Researcher: The target is a helix-turn-helix transcriptional regulator from Alphaproteobacteria, or possibly one domain of it. The site spans several helices and their connecting loops, and the binder is an antibody Fv.

Target sequence: MPKVADTSEHERDLGKLGDAIRARRQALKVSQEALADAAGINRTHMGEVERGKRNISFMSIVKIATAMDAKASDIIAEAGL

Starting design: VH: EVQLVQSGAEVKKPGSSVKVSCKASGGTFKKSTISWVRQAPGQGLEWMGVIYLNLGVTNYAQKFQGRVTITADESTSTAYMELSSLRSEDTAVYYCARRPDDPGPRGSLAYWGQGTLVTVSS VL: NFMLTQPHSVSESPGKTVTISCTRSSGSISSNYIQWYQQRPGSAPTTVIYDYSNRPSGVPDRFSGSIDSSSNSASLTISGLKTEDEADYYCQSVDTSTMVYVFGGGTKLTVL

In silico complex, binder last:
Amino acid sequence: MPKVADTSEHERDLGKLGDAIRARRQALKVSQEALADAAGINRTHMGEVERGKRNISFMSIVKIATAMDAKASDIIAEAGL
Amino acid sequence: EVQLVQSGAEVKKPGSSVKVSCKASGGTFKKSTISWVRQAPGQGLEWMGVIYLNLGVTNYAQKFQGRVTITADESTSTAYMELSSLRSEDTAVYYCARRPDDPGPRGSLAYWGQGTLVTVSS
Amino acid sequence: NFMLTQPHSVSESPGKTVTISCTRSSGSISSNYIQWYQQRPGSAPTTVIYDYSNRPSGVPDRFSGSIDSSSNSASLTISGLKTEDEADYYCQSVDTSTMVYVFGGGTKLTVL
């Protein structure tokens, strides 16, 4: 059986994660730039993460969540993943 | 190991302001998140707001928006809560509380100050 | 924001088991972690359960936490009740759509 990696499935999952990150950041009224700096994430990468355009590592999810006083599991749950 | 020590009790007139301090020891103050919670006599806990020191932002409960200001001074490891336009209904014990520093219970207010009684009376 | 509703009071005899409920008004109980605090008279609150069911170091294992999706609630269960367990208990969550901390109204536990 060929491995059918549905590119739109990966894009949907990354989009859900990005939406959850953006929603929490906006509720805190924090800029993407400020969140990136607090998380130790490249500023350009943060924008791509929120738009679901970057396949983010688990450790980066942990860093972003920690900067927002959250656990990675909180962000993942909020994303519906 | 984290300890929070608050300023002493205050008696205030209606219409005035109060500023309560919360001095932290232990942990890394620069990365801390400090909430303020009050409790009127015989009543439950009421969250007022939070400061995220690593992000440099505050978030306030809507009820207190416009009357509360939460600040911090890194050089003294002290957070402050100022409540303006005091009314008799603002008579309460005011607590500062801090989340744990480790990756554990992030939504928990794990460390609490001893509380500061603010009495508002004419 | 959603609300968390607790019974006003509960009572039970020493050695028995009590359960304190915390019902969420809108949205799912499973969407946002629940913490439980104990507050003795004249003292600041202390955490007895975090993230639904975890105990901080030093909290006896007779304290446990759970959730029930069908009733949309969290529960604090205290078994082997002792007179020192007499206190007020609060559940708490964070509404992540606003980042507002939400407390239940509190439950007075009497140990008779």

Modeller: All structures and outcomes here are computed, and none is confirmed by experiment. Numbering runs sequentially along each chain, not by an antibody scheme.

Researcher: What happens with heavy-chain R99L/light-chain T96Y, in CDR-H3 and CDR-L3?

Modeller: It gives a predicted gain and becomes the template, the design that subsequent replacements build on. Heavy-chain Leu99 still touches target Asp69 but gives up arginine's salt bridge. Light-chain Tyr96 stays against target Arg24 and loses threonine's hydrogen bond to Glu78. These losses don't explain the gain, and neither replacement can take sole credit.

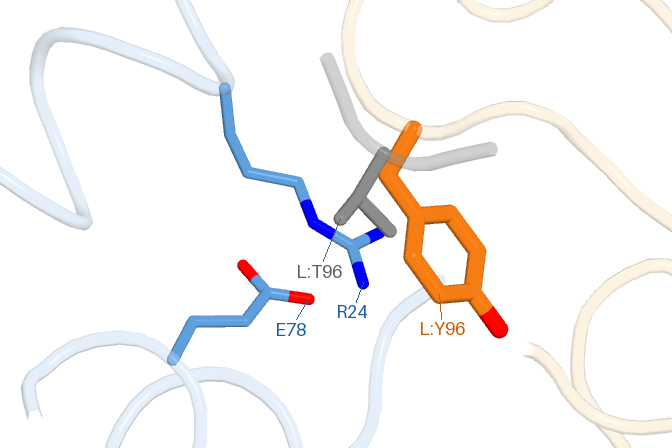
Light-chain T96Y, with the old side chain gray, the new one orange, and target Arg24 and Glu78 blue. The close-ups each come from a single predicted structure, whose polar contacts are dashed; the text goes by what most predictions agree on, which may be fewer bonds.

Researcher: And heavy-chain N54L/light-chain Y33N, in CDR-H2 and CDR-L1?

Modeller: Predicted affinity is higher, so this variant is the new template. Heavy-chain position 54 trades a hydrogen bond to the backbone of target Ala67 for nonpolar contact with Ala38. Light-chain Asn33 hydrogen-bonds to target Asp74, as the tyrosine does. Leucine may suit that alanine surface, though its effect isn't isolated.

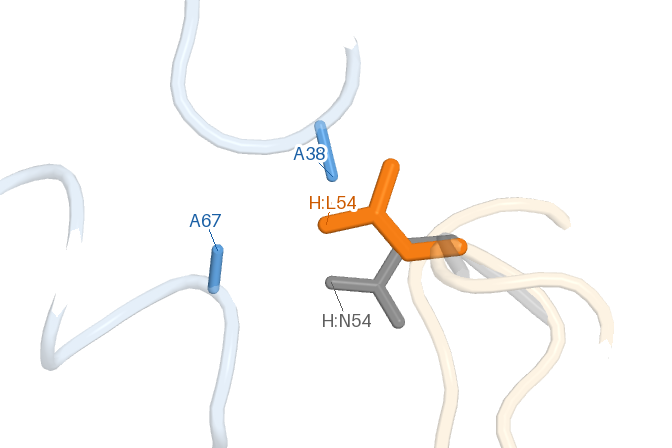
Heavy-chain N54L with target Ala38 and Ala67.

Researcher: What about heavy-chain R106W, in CDR-H3?

Modeller: The predicted loss is large. The template's arginine lies along target Asp69, Ala70 and Lys71, hydrogen-bonding to Thr66 and the Ala70 backbone. Tryptophan keeps only the packing against Ala70, probably because a rigid ring cannot match arginine's flexible reach and hydrogen-bond donors.

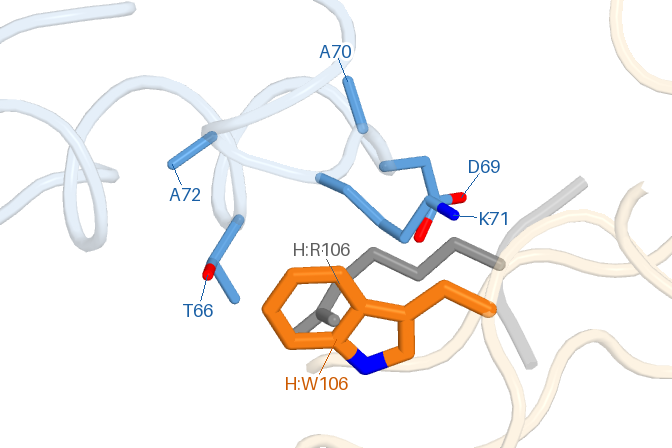
Heavy-chain R106W with target Thr66, Asp69, Ala70 and Lys71.

Researcher: And heavy-chain R106Q?

Modeller: That variant is less likely to bind, by the model. Glutamine touches target Ala70 and forms a hydrogen bond to Asp74, but loses arginine's other contacts. Polarity alone seems insufficient here.

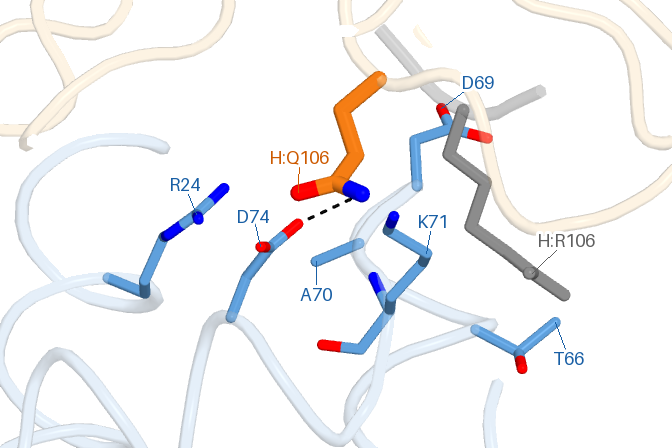
Heavy-chain R106Q with target Thr66, Ala70 and Asp74.

Researcher: How does heavy-chain V57L, in CDR-H2, fare?

Modeller: Predicted affinity is far lower. Valine rests on target Val30, whereas with leucine the antibody cannot be placed reliably. There may be too little room for a longer side chain.

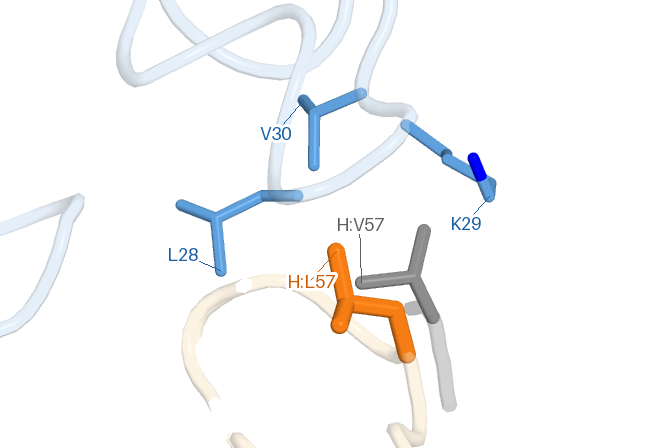
Heavy-chain V57L with target Leu28, Lys29 and Val30.

Researcher: What of heavy-chain D102N/light-chain D51Q, in CDR-H3 and CDR-L2?

Modeller: Together they bring a large predicted loss. Both remove a negative charge. Heavy-chain Asn102 retains contact with target Thr66, but light-chain Gln51 only grazes target Lys71, where aspartate makes a salt bridge. Heavy-chain Arg106 also loses its hold on target Asp69 and its bond to the Ala70 backbone. The missing salt bridge is a plausible cause, though not an isolated one.

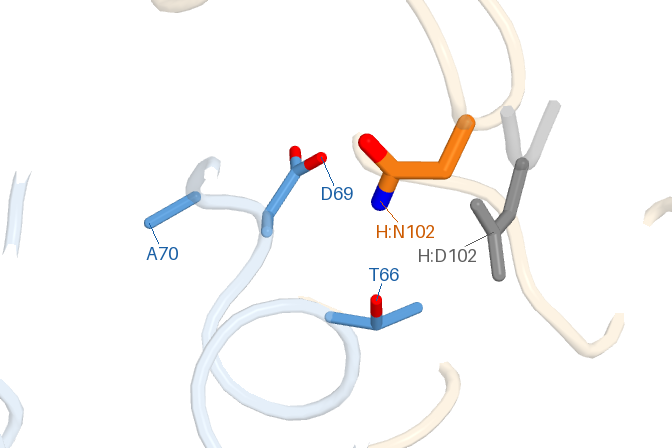
Heavy-chain D102N with target Thr66, Asp69 and Ala70.

Researcher: And heavy-chain L55I/light-chain D51F?

Modeller: By the model, this is much less likely to bind. In the template, heavy-chain Leu55 in CDR-H2 sits against target Val30 and Leu35. Isoleucine branches closer to the backbone, and phenylalanine cannot pair with the charge of target Lys71. Either could matter, but no dependable structure emerges to show how.

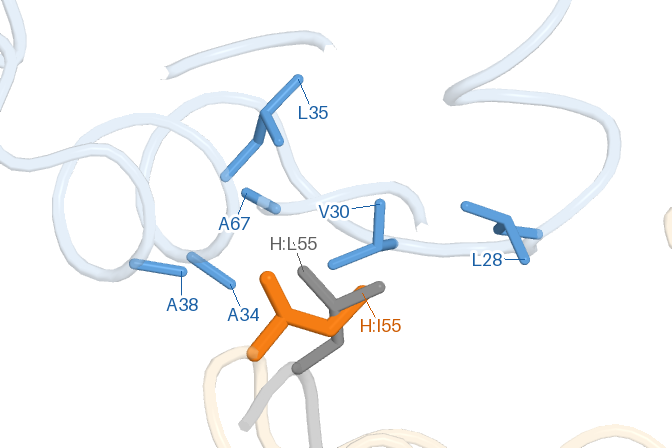
Heavy-chain L55I with target Val30, Leu35 and Ala67.

Researcher: What does light-chain D51Q/M99K do?

Modeller: It lowers predicted affinity sharply, and the binding arrangement is uncertain. Light-chain Met99, in CDR-L3, normally covers target Ala27 and Leu28. Lysine would bring a charge to that nonpolar patch while glutamine removes the charge facing target Lys71, so both may contribute.

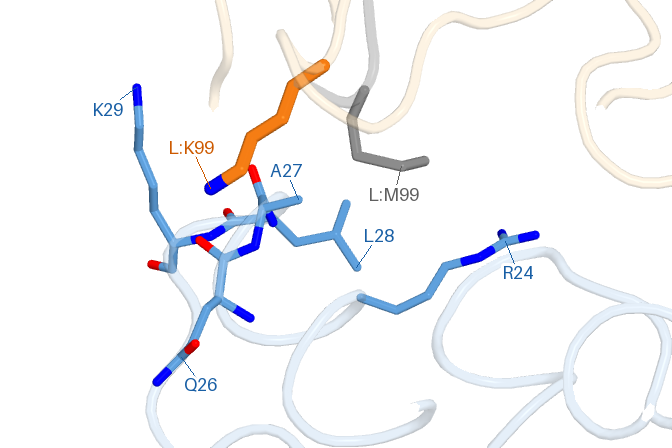
Light-chain M99K, overlaid on the template's pose, with target Ala27 and Leu28.

Researcher: How about heavy-chain L55P/R106K?

Modeller: A large predicted loss results, with no trustworthy placement. Proline may distort the loop facing target Val30 and Leu35. Lysine keeps the positive charge but lacks arginine's branched tip, which may be needed around target Thr66 and Ala70. Their effects can't be separated.

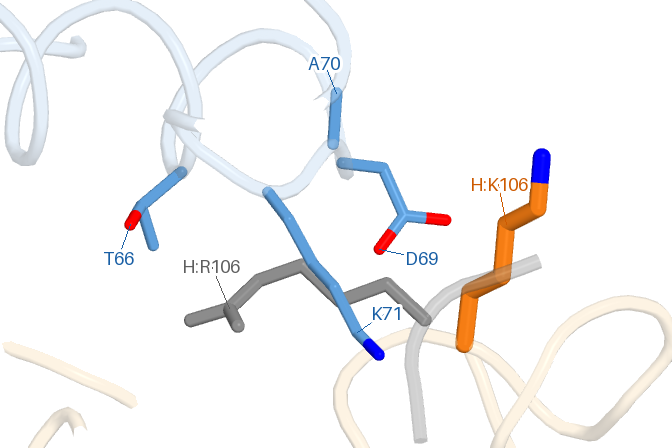
Heavy-chain R106K with target Thr66, Asp69, Ala70 and Lys71.

Researcher: And heavy-chain N59D, in CDR-H2?

Modeller: Predicted affinity is lower. Asparagine only brushes target Lys29, and aspartate forms a salt bridge with it. However, heavy-chain Arg106 loses contact with target Lys71 and its bond to the Ala70 backbone. The new charge pair may cost more elsewhere than it adds.

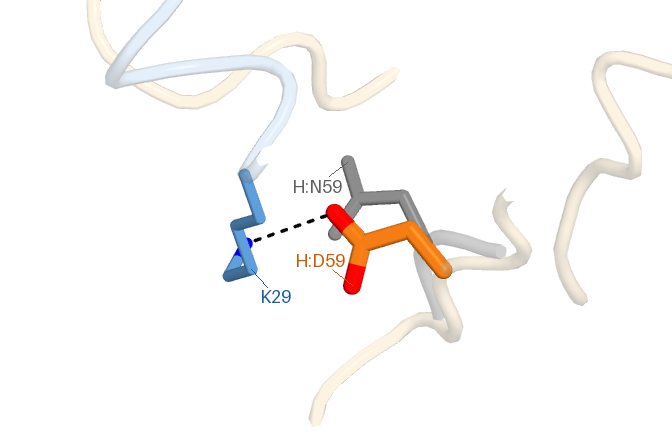
Heavy-chain N59D with target Lys29.

Researcher: What comes of heavy-chain T33R/L54V?

Modeller: The model makes binding far less likely and settles on no clear arrangement. In the template, heavy-chain Thr33 in CDR-H1 hydrogen-bonds to target Asp69, and heavy-chain Leu54 meets target Ala38. Arginine could crowd the former spot, or valine could fall short of the latter.

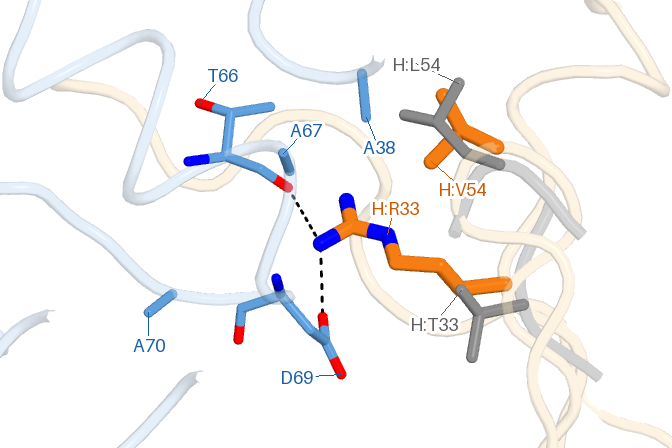
Heavy-chain T33R/L54V with target Ala38, Ala67 and Asp69.

Researcher: And light-chain Y96F/T98A, in CDR-L3?

Modeller: That is a large predicted loss. Each replacement removes a hydroxyl. Phenylalanine keeps contact with target Arg24 and adds Glu78, while alanine, like threonine, hardly reaches target Ala27. Heavy-chain Arg106 loses its backbone bond to target Ala70, but the local contacts don't explain so steep a drop.

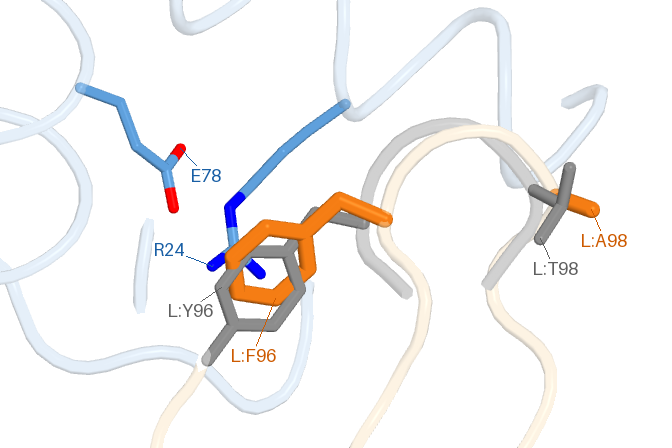
Light-chain Y96F/T98A with target Arg24 and Glu78.

Researcher: What about heavy-chain L54R/V57A?

Modeller: Predicted affinity falls. Arginine exchanges leucine's contact with target Ala38 for packing on Thr66 and Ala67, a Thr66 backbone hydrogen bond and an Asp69 salt bridge. Alanine only skims target Val30, and heavy-chain Arg106 loses target Asp69 and the Ala70 backbone bond. Those losses may outweigh the additions.

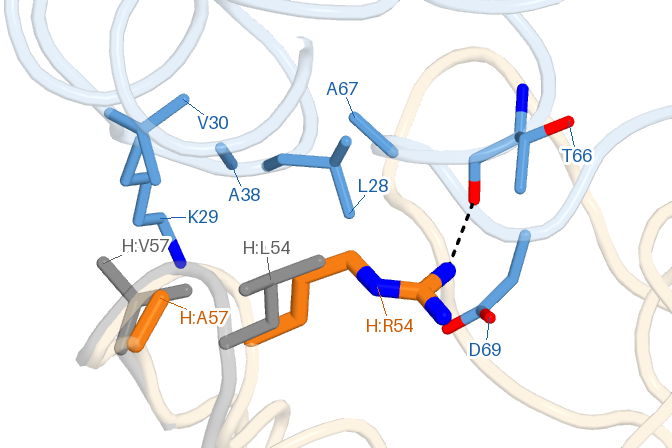
Heavy-chain L54R/V57A with target Val30, Ala38, Thr66 and Asp69.

Researcher: How does heavy-chain Y52R, in CDR-H2, fare?

Modeller: It is more likely to bind, by the model, and becomes the template. Arginine preserves tyrosine's contact with target Leu28 and adds a salt bridge to Asp69. Heavy-chain Thr33 and Leu54 also gain packing against target Asp69 and Ala67, respectively. A hydrocarbon stem with a charged tip appears to suit this mixed surface.

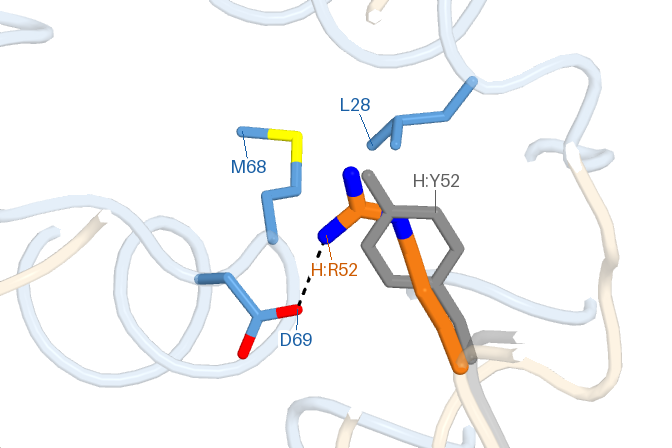
Heavy-chain Y52R with target Leu28, Met68 and Asp69.

Researcher: And heavy-chain R52Y/light-chain Y96T?

Modeller: Restoring these starting residues gives a predicted loss. Tyrosine keeps target Leu28 but forfeits the Asp69 salt bridge, and threonine makes only glancing contact with target Arg24, Ala27 and Glu78. The heavy-chain reversal could suffice to explain it, so the light-chain contribution is unclear.

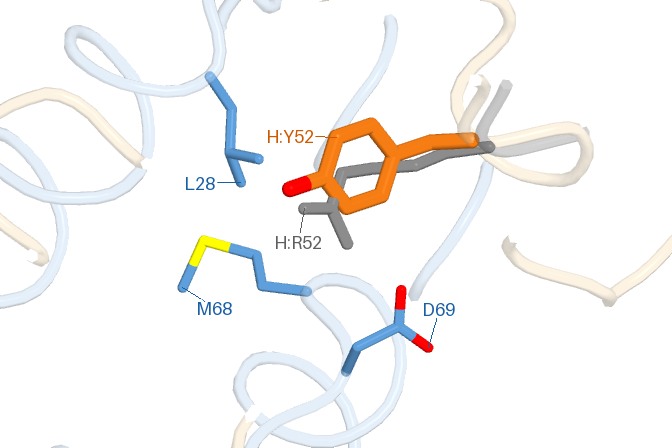
Heavy-chain R52Y with target Leu28, Met68 and Asp69.

Researcher: What does heavy-chain R52K do?

Modeller: Predicted affinity is much lower. Lysine retains both the packing against target Leu28 and the Asp69 salt bridge, so the contacts don't account for it. Arginine's length or flat guanidinium group may matter beyond its charge.

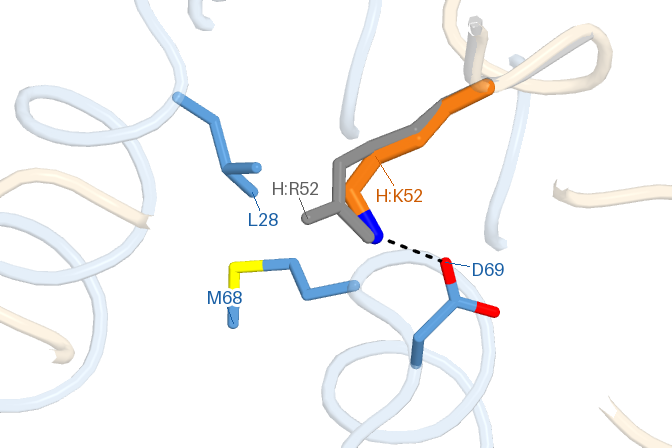
Heavy-chain R52K with target Leu28, Met68 and Asp69.

Researcher: Which design comes out best overall?

Modeller: The one carrying heavy-chain Y52R/N54L/R99L and light-chain Y33N/T96Y, a large predicted gain over the start, with a confidently modelled interface.

Final design: VH: EVQLVQSGAEVKKPGSSVKVSCKASGGTFKKSTISWVRQAPGQGLEWMGVIRLLLGVTNYAQKFQGRVTITADESTSTAYMELSSLRSEDTAVYYCARLPDDPGPRGSLAYWGQGTLVTVSS VL: NFMLTQPHSVSESPGKTVTISCTRSSGSISSNNIQWYQQRPGSAPTTVIYDYSNRPSGVPDRFSGSIDSSSNSASLTISGLKTEDEADYYCQSVDYSTMVYVFGGGTKLTVL

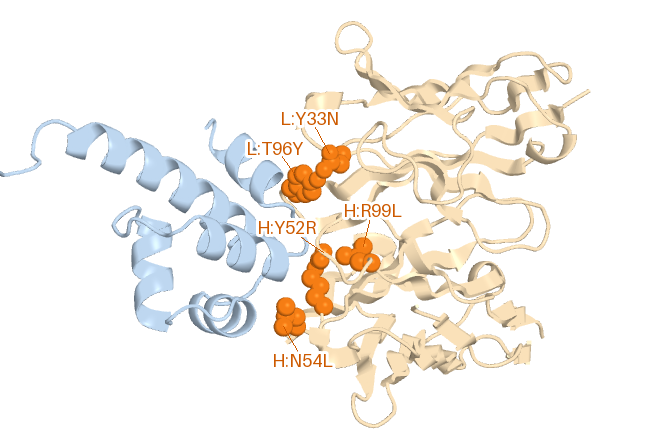
The final complex, with the target pale blue, the binder pale orange and side chains that differ from the start as orange spheres.

Researcher: What does this target want from a binder?

Modeller: The predictions favor arginine at heavy-chain 52, spanning target Leu28 and Asp69, and at heavy-chain 106, along target Asp69 to Lys71. They favor nonpolar side chains over target Ala27, Leu28, Val30, Leu35, Ala38 and Ala67, supplied by heavy-chain Leu54, Leu55 and Val57 and light-chain Met99.

Polar partners complete the interface: heavy-chain Thr33 for target Asp69, light-chain Asp51 for target Lys71, and light-chain Asn33 for target Asp74. Heavy-chain Leu99 and light-chain Tyr96 rest against target Asp69 and Arg24. Of all these positions, only heavy-chain 52, 57 and 106 have support from single replacements.

The predictions argue against swapping either arginine, lengthening heavy-chain Val57 and, less certainly, neutralizing light-chain Asp51. They also discourage adding a salt bridge at the expense of existing packing and hydrogen bonds.